Interviewer: The target is the methyl-accepting chemotaxis transducer/sensory box protein from Pseudomonas syringae group genomosp. 2, with this sequence: MDLHSLMAAIDRSQAMIEFDLEGNILRANTNFLDCVGYRLDEVQGRHHRMFCTPEHASSVEYATFWEKLGKGAFDEGQYKRLGKNGREIWLQATYNPVFDEQGNPFKVVKFATDVTQQRKTNAEYEGKVAAIDRSFAEHHRVRPERPRAQRQRKLPQGAGLSSG

The starting binder is: MARRMRRSAERLIRRYREARRRFGSPNPFFKQLVDAAEDFSTDELILLISLFLAQDDPSAYVVAIQIADLLRRRQRR

Backbone model:
Amino acid sequence: MDLHSLMAAIDRSQAMIEFDLEGNILRANTNFLDCVGYRLDEVQGRHHRMFCTPEHASSVEYATFWEKLGKGAFDEGQYKRLGKNGREIWLQATYNPVFDEQGNPFKVVKFATDVTQQRKTNAEYEGKVAAIDRSFAEHHRVRPERPRAQRQRKLPQGAGLSSG
Amino acid sequence: MARRMRRSAERLIRRYREARRRFGSPNPFFKQLVDAAEDFSTDELILLISLFLAQDDPSAYVVAIQIADLLRRRQRR
């Protein structure tokens, strides 16, 4: 067992992308590229914002996100992202600082898992639960509630982390 | 010799787990890893990589990447 073999195992098993401290893409492996639907030459040298909606990319929250990562913060959660041609995907991911010998961060490594299908399945399940509630509510008309499935379900969504 | 290597590696795994548990973040461990690993042999660092990969935890893969970088730098010396 040698170092090359161990690193290749990570590369084969994980979707991985690396950034500098400002969010510019340094490299991405095949699994990550397949997930977002881009070729390497389409992402290399570009910025992480290419995977975000324009609204999020221009937000203060997004600028703060990269400012904190650039200072060595760790972040994790589920993130809505855009693949090629605007395809919406959801990534469960960690953003991990890598430190030099002086203890200073010098890059950020992201590991991601595509959870888009899991979220679709969960939404279908919640829709079935909401339909059951509506049927019950119709029998008892005194509950004029709409299932507010569009509202935040109190799950963390990649934000809301960090004071540290 | 081999037993000592495993004990040293297992201590670092415990420190990683403690950082995640106590602080909700692996960052305290990441910052210390470079100094902590300086006294480890190449074989000990390779063992550490294999143990962290077995954690089935993406943050632990970053530890393996950092150790790999240390090994690469050591080979240039």

Designer: The structures here are computed, so every effect on binding is a prediction rather than a measurement.

Interviewer: The first design swaps the binder's aspartate 69 to glutamate. Asp69, on helix 4, has no steady target contact. What happens?

Designer: It ranks far better and becomes the incumbent, the design to beat. Glu69 packs against the target's Val98 and Phe106, probably because its extra methylene lets it reach them.

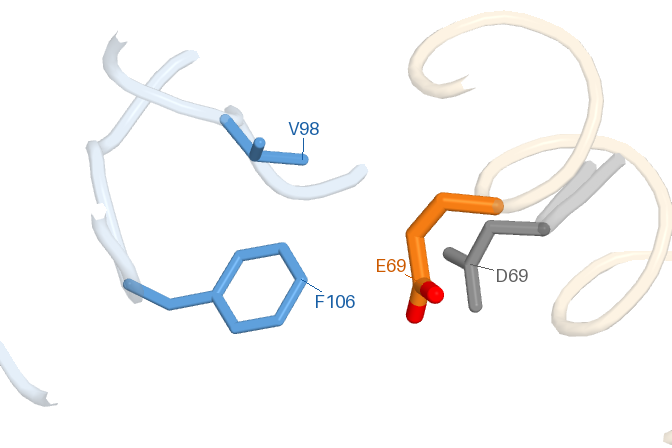
Aspartate 69 to glutamate, with the old side chain gray, the new one orange, and the target's Val98 and Phe106 blue. The close-ups each come from a single predicted structure, whose polar contacts are dashed; the text counts only contacts that most of the models share.

Interviewer: What about asparagine 27 to phenylalanine with leucine 70 to asparagine? They rest on the target's Phe99 and Glu101, respectively.

Designer: The pair ranks far worse. Phe27 meets the target's Phe99 and Gly103, while Asn70 only grazes Phe99. Ring bulk or lost leucine packing could be responsible.

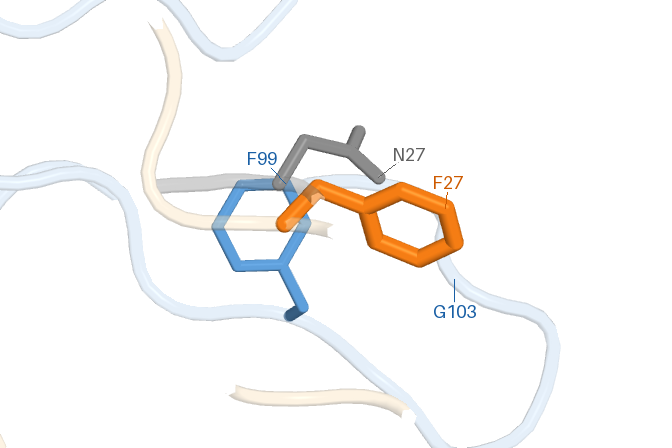
Asparagine 27 to phenylalanine, beside the target's Phe99 and Gly103.

Interviewer: Try isoleucine 46 to leucine and valine 62 to alanine. Ile46 skims the target's Met1 and Leu6; Val62 contacts its Asn96 and Phe111.

Designer: Together they are predicted to stabilize the complex, and both carry forward. Leu46 settles against the target's Leu3 and Leu6, while Ala62 keeps only Asn96. Leucine's shape may suit that helix better, though neither swap is isolated.

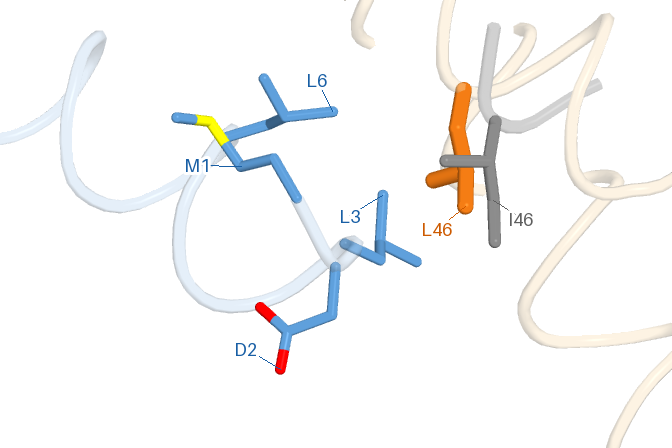
Isoleucine 46 to leucine, with the target's Met1, Asp2, Leu3 and Leu6.

Interviewer: And arginine 20 to lysine with glutamine 66 to threonine? Arg20 lies on the target's Phe74 and salt-bridges its Glu76. Gln66 packs on the target's Phe99 and hydrogen-bonds to its backbone.

Designer: That ranks worse. Lys20 hardly reaches Glu76, and Thr66 only brushes the target's Pro97, Val98 and Phe99. Both are shorter, which may explain the lost polar contacts.

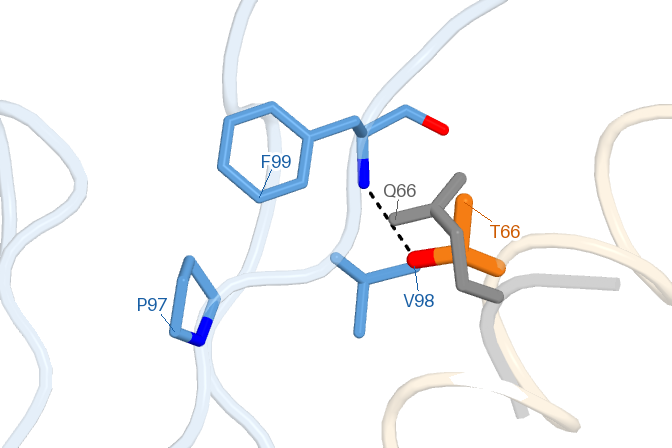
Glutamine 66 to threonine, near the target's Pro97, Val98 and Phe99.

Interviewer: Arg72 makes only glancing contact with the target's Leu3 and Met7. How does arginine 72 to methionine fare?

Designer: It ranks worse. Met72 packs on Leu3, and the binder's Glu69 gains a salt bridge to the target's Lys107, so the contacts don't explain the drop.

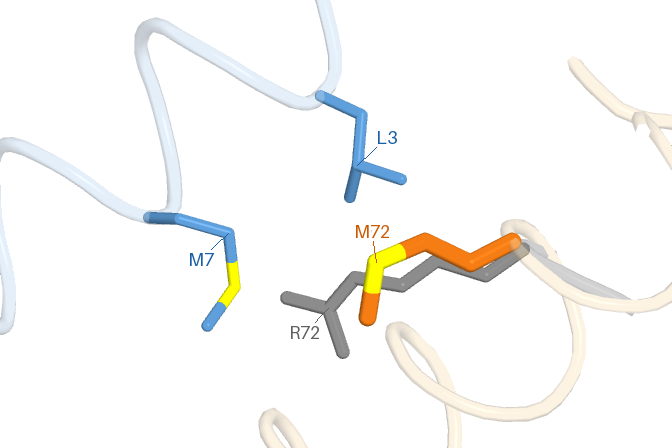
Arginine 72 to methionine, with the target's Leu3 and Met7.

Interviewer: Suppose we swap arginine 20 to tryptophan, where it meets the target's Phe74 and Glu76.

Designer: That is predicted to destabilize the complex. Trp20 touches both but cannot form the salt bridge, and the binder's Tyr16 and Ser25 lose hydrogen bonds to the target. Packing apparently cannot replace arginine's charge pairing.

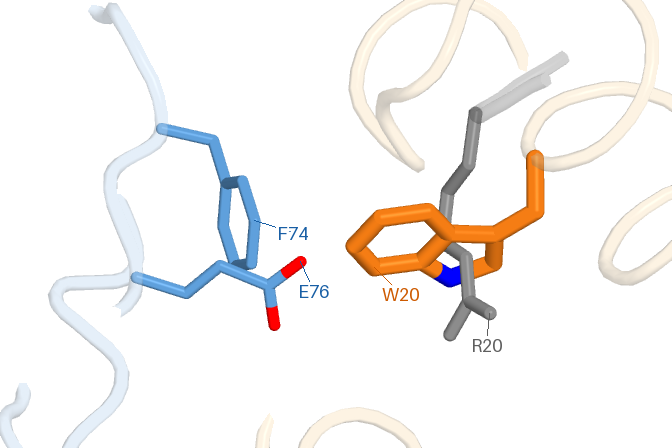
Arginine 20 to tryptophan by the target's Phe74 and Glu76, with the old binder overlaid on the new pose.

Interviewer: What of arginine 20 to phenylalanine plus glutamine 66 to isoleucine? Those positions supply the bridge to the target's Glu76 and the bond to its Phe99 backbone.

Designer: The design ranks far worse. Its placement is too uncertain to read contacts from, but neither new side chain can make those polar interactions, a plausible cause.

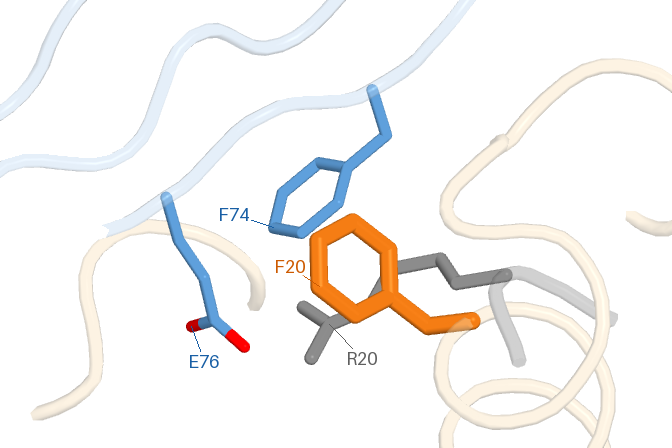
Arginine 20 to phenylalanine, overlaid on the earlier pose near the target's Phe74 and Glu76.

Interviewer: Consider valine 34 to isoleucine and phenylalanine 52 to leucine. Val34 leans on the target's Glu101; Phe52 has no lasting target contact.

Designer: This ranks better and becomes the incumbent. Ile34 still meets Glu101, and Leu52 stays off the interface. The binder's Ile65 trades the target's Ile10 for Val109, while Tyr16 and Ser25 lose their hydrogen bonds. Subtle repacking may help, but the cause is unclear.

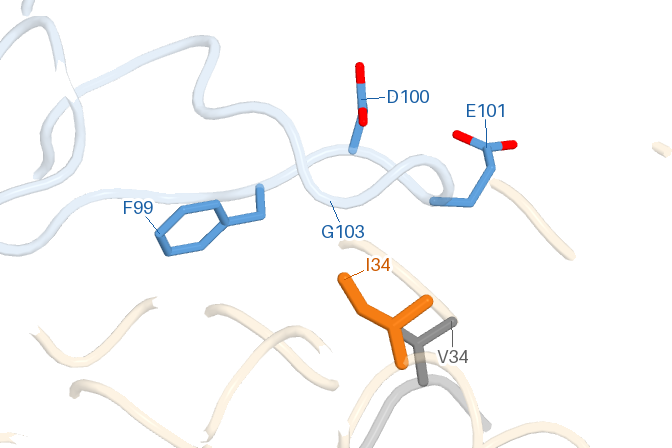
Valine 34 to isoleucine, beside the target's Phe99, Asp100, Glu101 and Gly103.

Interviewer: Then phenylalanine 23 to tyrosine with leucine 53 to isoleucine? Phe23 has no steady target contact, while Leu53 sits on the target's Leu6 and Ile10.

Designer: The ranking is about level, so the incumbent stays. Tyr23 finds no partner either, and Ile53 covers the same hydrophobic pair, probably why little changes.

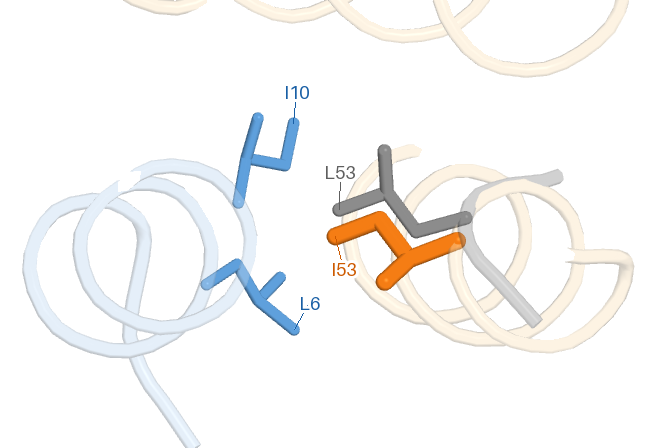
Leucine 53 to isoleucine, with the target's Leu6 and Ile10.

Interviewer: How about tyrosine 61 to isoleucine and glutamine 66 to leucine? Tyr61 spans the target's Ile10, Gln14 and Phe111; Gln66 bonds to its Phe99 backbone.

Designer: They are predicted to destabilize the complex greatly. Ile61 loses Ile10, and Leu66 packs on the target's Val98 with no hydrogen bond. Either loss could matter.

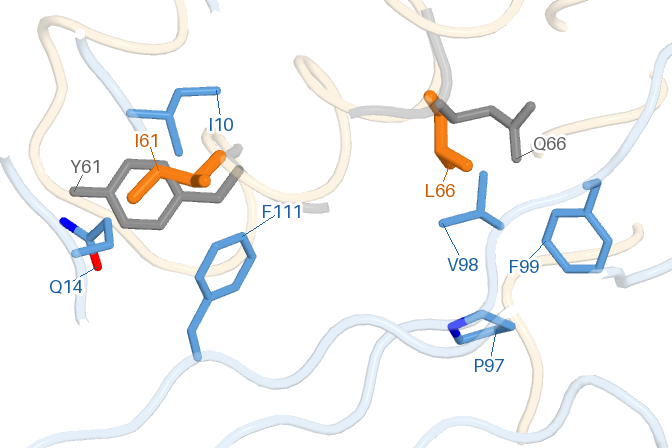
Tyrosine 61 to isoleucine and glutamine 66 to leucine, with the target's Ile10, Gln14, Pro97, Val98, Phe99 and Phe111.

Interviewer: Take arginine 20 to valine with arginine 72 to glutamate. Arg20 holds the target's Phe74 and Glu76, and Arg72 now sits near its likewise positive Lys107.

Designer: A worse ranking results. Val20 keeps Phe74 but lacks the salt bridge, and Glu72 packs on the target's Leu3. Any relief of repulsion seems insufficient to offset the losses.

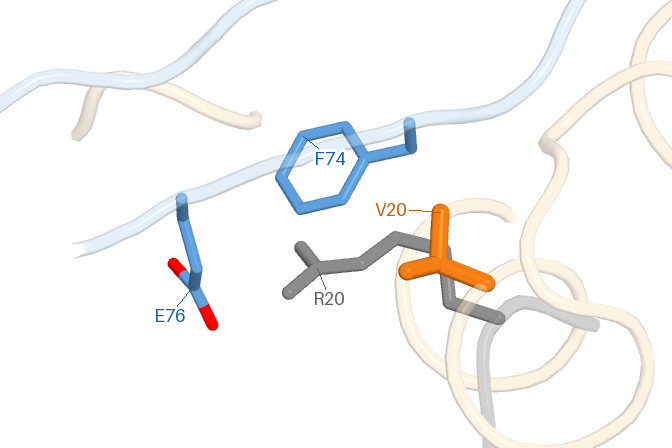
Arginine 20 to valine, near the target's Phe74 and Glu76.

Interviewer: What about serine 50 to glutamate with glutamine 66 to asparagine? Ser50 grazes the target's Leu6, and Gln66 bonds to its Phe99 backbone.

Designer: It roughly ties, and the incumbent stands. Glu50 packs on Leu6, while Asn66 hydrogen-bonds to the target's backbone at Pro97 and Phe99. Keeping an amide probably preserves this position's role.

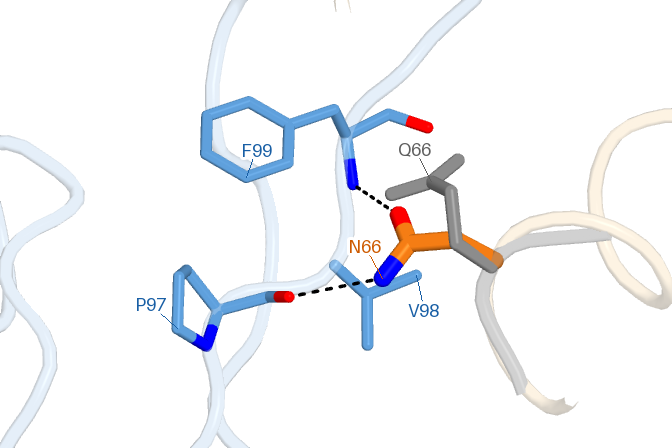
Glutamine 66 to asparagine, with the target's Pro97, Val98 and Phe99.

Interviewer: And proline 26 to alanine with glutamate 69 to asparagine? Pro26 rests on the target's Phe74 and Pro97, Glu69 on its Val98 and Phe106.

Designer: That ranks far worse. The binder shifts, Ala26 has no steady contact, Asn69 just brushes the target's Met7, and the binder's Arg20 loses its salt bridge. Like aspartate, asparagine may be too short at 69, though losing proline could also contribute.

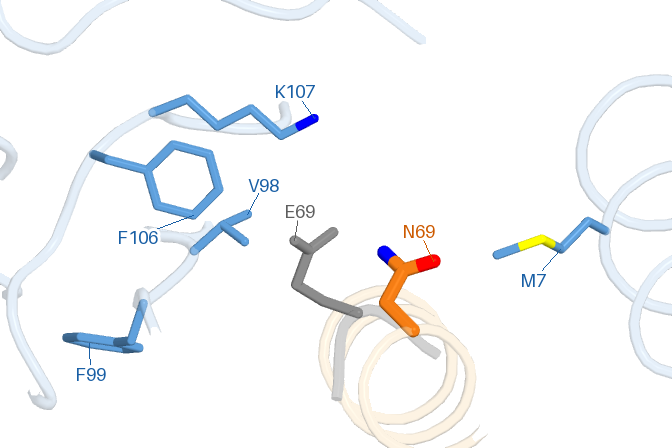
Glutamate 69 to asparagine, with the target's Met7, Val98, Phe99, Phe106 and Lys107.

Interviewer: Gln55 makes no steady target contact. What does glutamine 55 to glutamate do?

Designer: It is predicted to destabilize the complex sharply. Glu55 has no partner either, yet the binder's Tyr61 loses the target's Ile10, and Ile65 loses Val109. The charge may disturb the binder's own packing, but direct contacts offer no explanation.

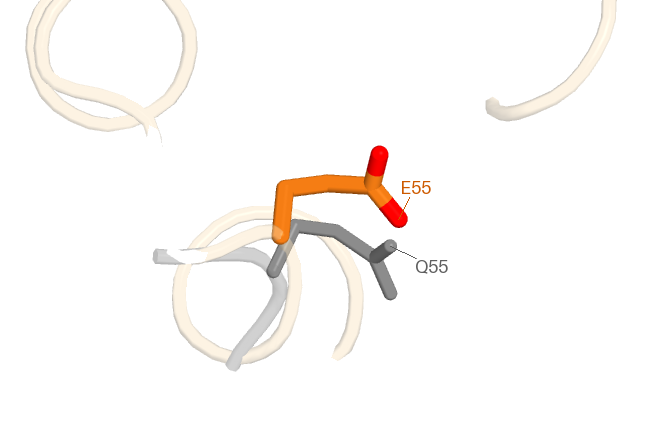
Glutamine 55 to glutamate, with no target residue near enough to draw.

Interviewer: Try leucine 46 to isoleucine with serine 50 to asparagine. Leu46 now covers the target's Asp2, Leu3 and Leu6, and Ser50 skims Leu6.

Designer: This ranks far worse. Both new residues merely graze the target's Met1. That fits a preference for leucine at 46, although Asn50 may share responsibility.

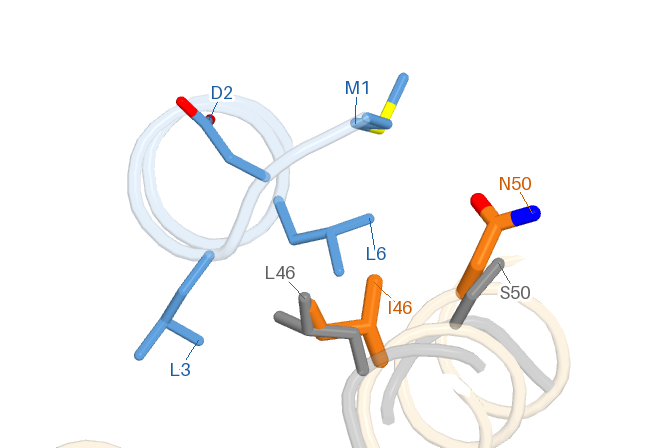
Leucine 46 to isoleucine and serine 50 to asparagine, with the target's Met1, Asp2, Leu3 and Leu6.

Interviewer: What about leucine 53 to isoleucine alone, against the target's Leu6 and Ile10?

Designer: It ranks about the same and isn't kept. Ile53 retains both contacts, and the binder's Tyr61 adds a hydrogen bond to the target's Gln14. Either branching pattern seems to fit here.

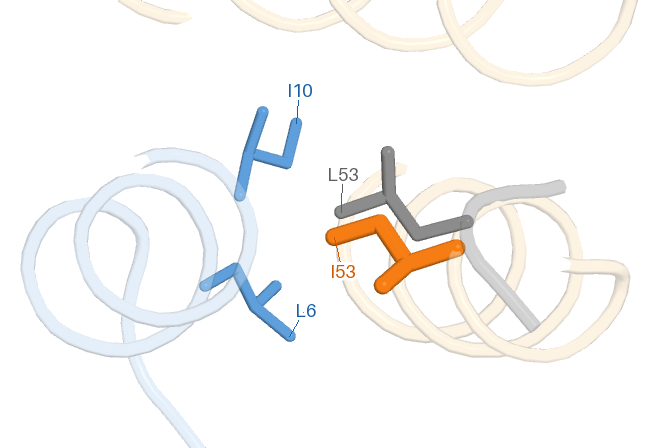
Leucine 53 to isoleucine, beside the target's Leu6 and Ile10.

Interviewer: And proline 26 to arginine with glutamine 66 to methionine? Pro26 contacts the target's Phe74 and Pro97; Gln66 bonds to its Phe99 backbone.

Designer: The pair ranks far worse. The binder moves, Arg26 finds no steady partner, and Met66 only brushes the target's Phe74, Asn96 and Pro97. Losing the ring and the amide probably removes two anchors.

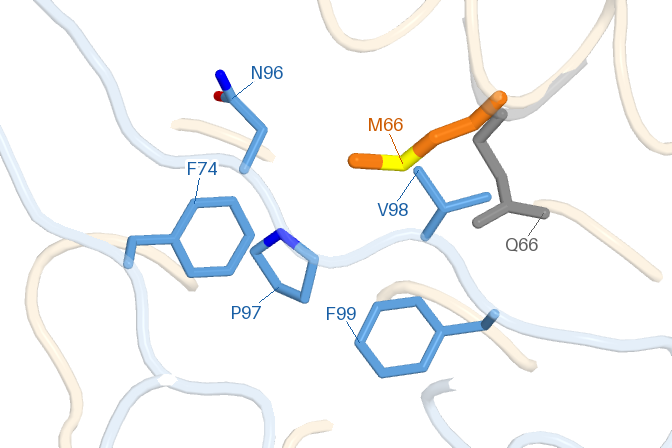
Glutamine 66 to methionine, with the target's Phe74, Asn96, Pro97, Val98 and Phe99.

Interviewer: Which design is best overall?

Designer: The incumbent carrying Ile34, Leu46, Leu52, Ala62 and Glu69. It ranks far better than the start, with a confidently predicted interface. Its sequence is: MARRMRRSAERLIRRYREARRRFGSPNPFFKQLIDAAEDFSTDELLLLISLLLAQDDPSAYAVAIQIAELLRRRQRR

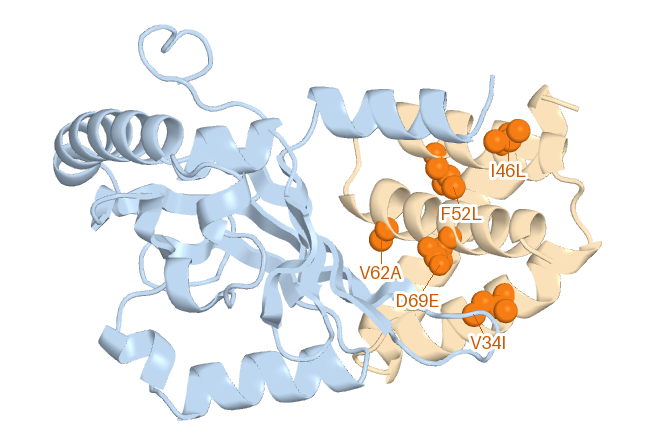
The final complex, with the target pale blue, the binder pale orange, and side chains differing from the start as orange spheres.

Interviewer: So what does this target want from a binder?

Designer: The predictions favor glutamate at 69, long enough to reach the target's Val98 and Phe106, and arginine at 20 to pair with its Glu76. They favor leucine at 46 and leucine or isoleucine at 53 against the hydrophobic helix bearing the target's Leu3, Leu6 and Ile10. Paired swaps also suggest an amide at 66 for the target's Phe99 backbone, proline at 26 against its Phe74 and Pro97, and tyrosine at 61 across its Ile10, Gln14 and Phe111.

They argue against replacing those polar anchors with hydrophobic side chains, shortening 69, swapping out Arg72 just to add packing, or putting glutamate at 55, even though that position lies off the interface.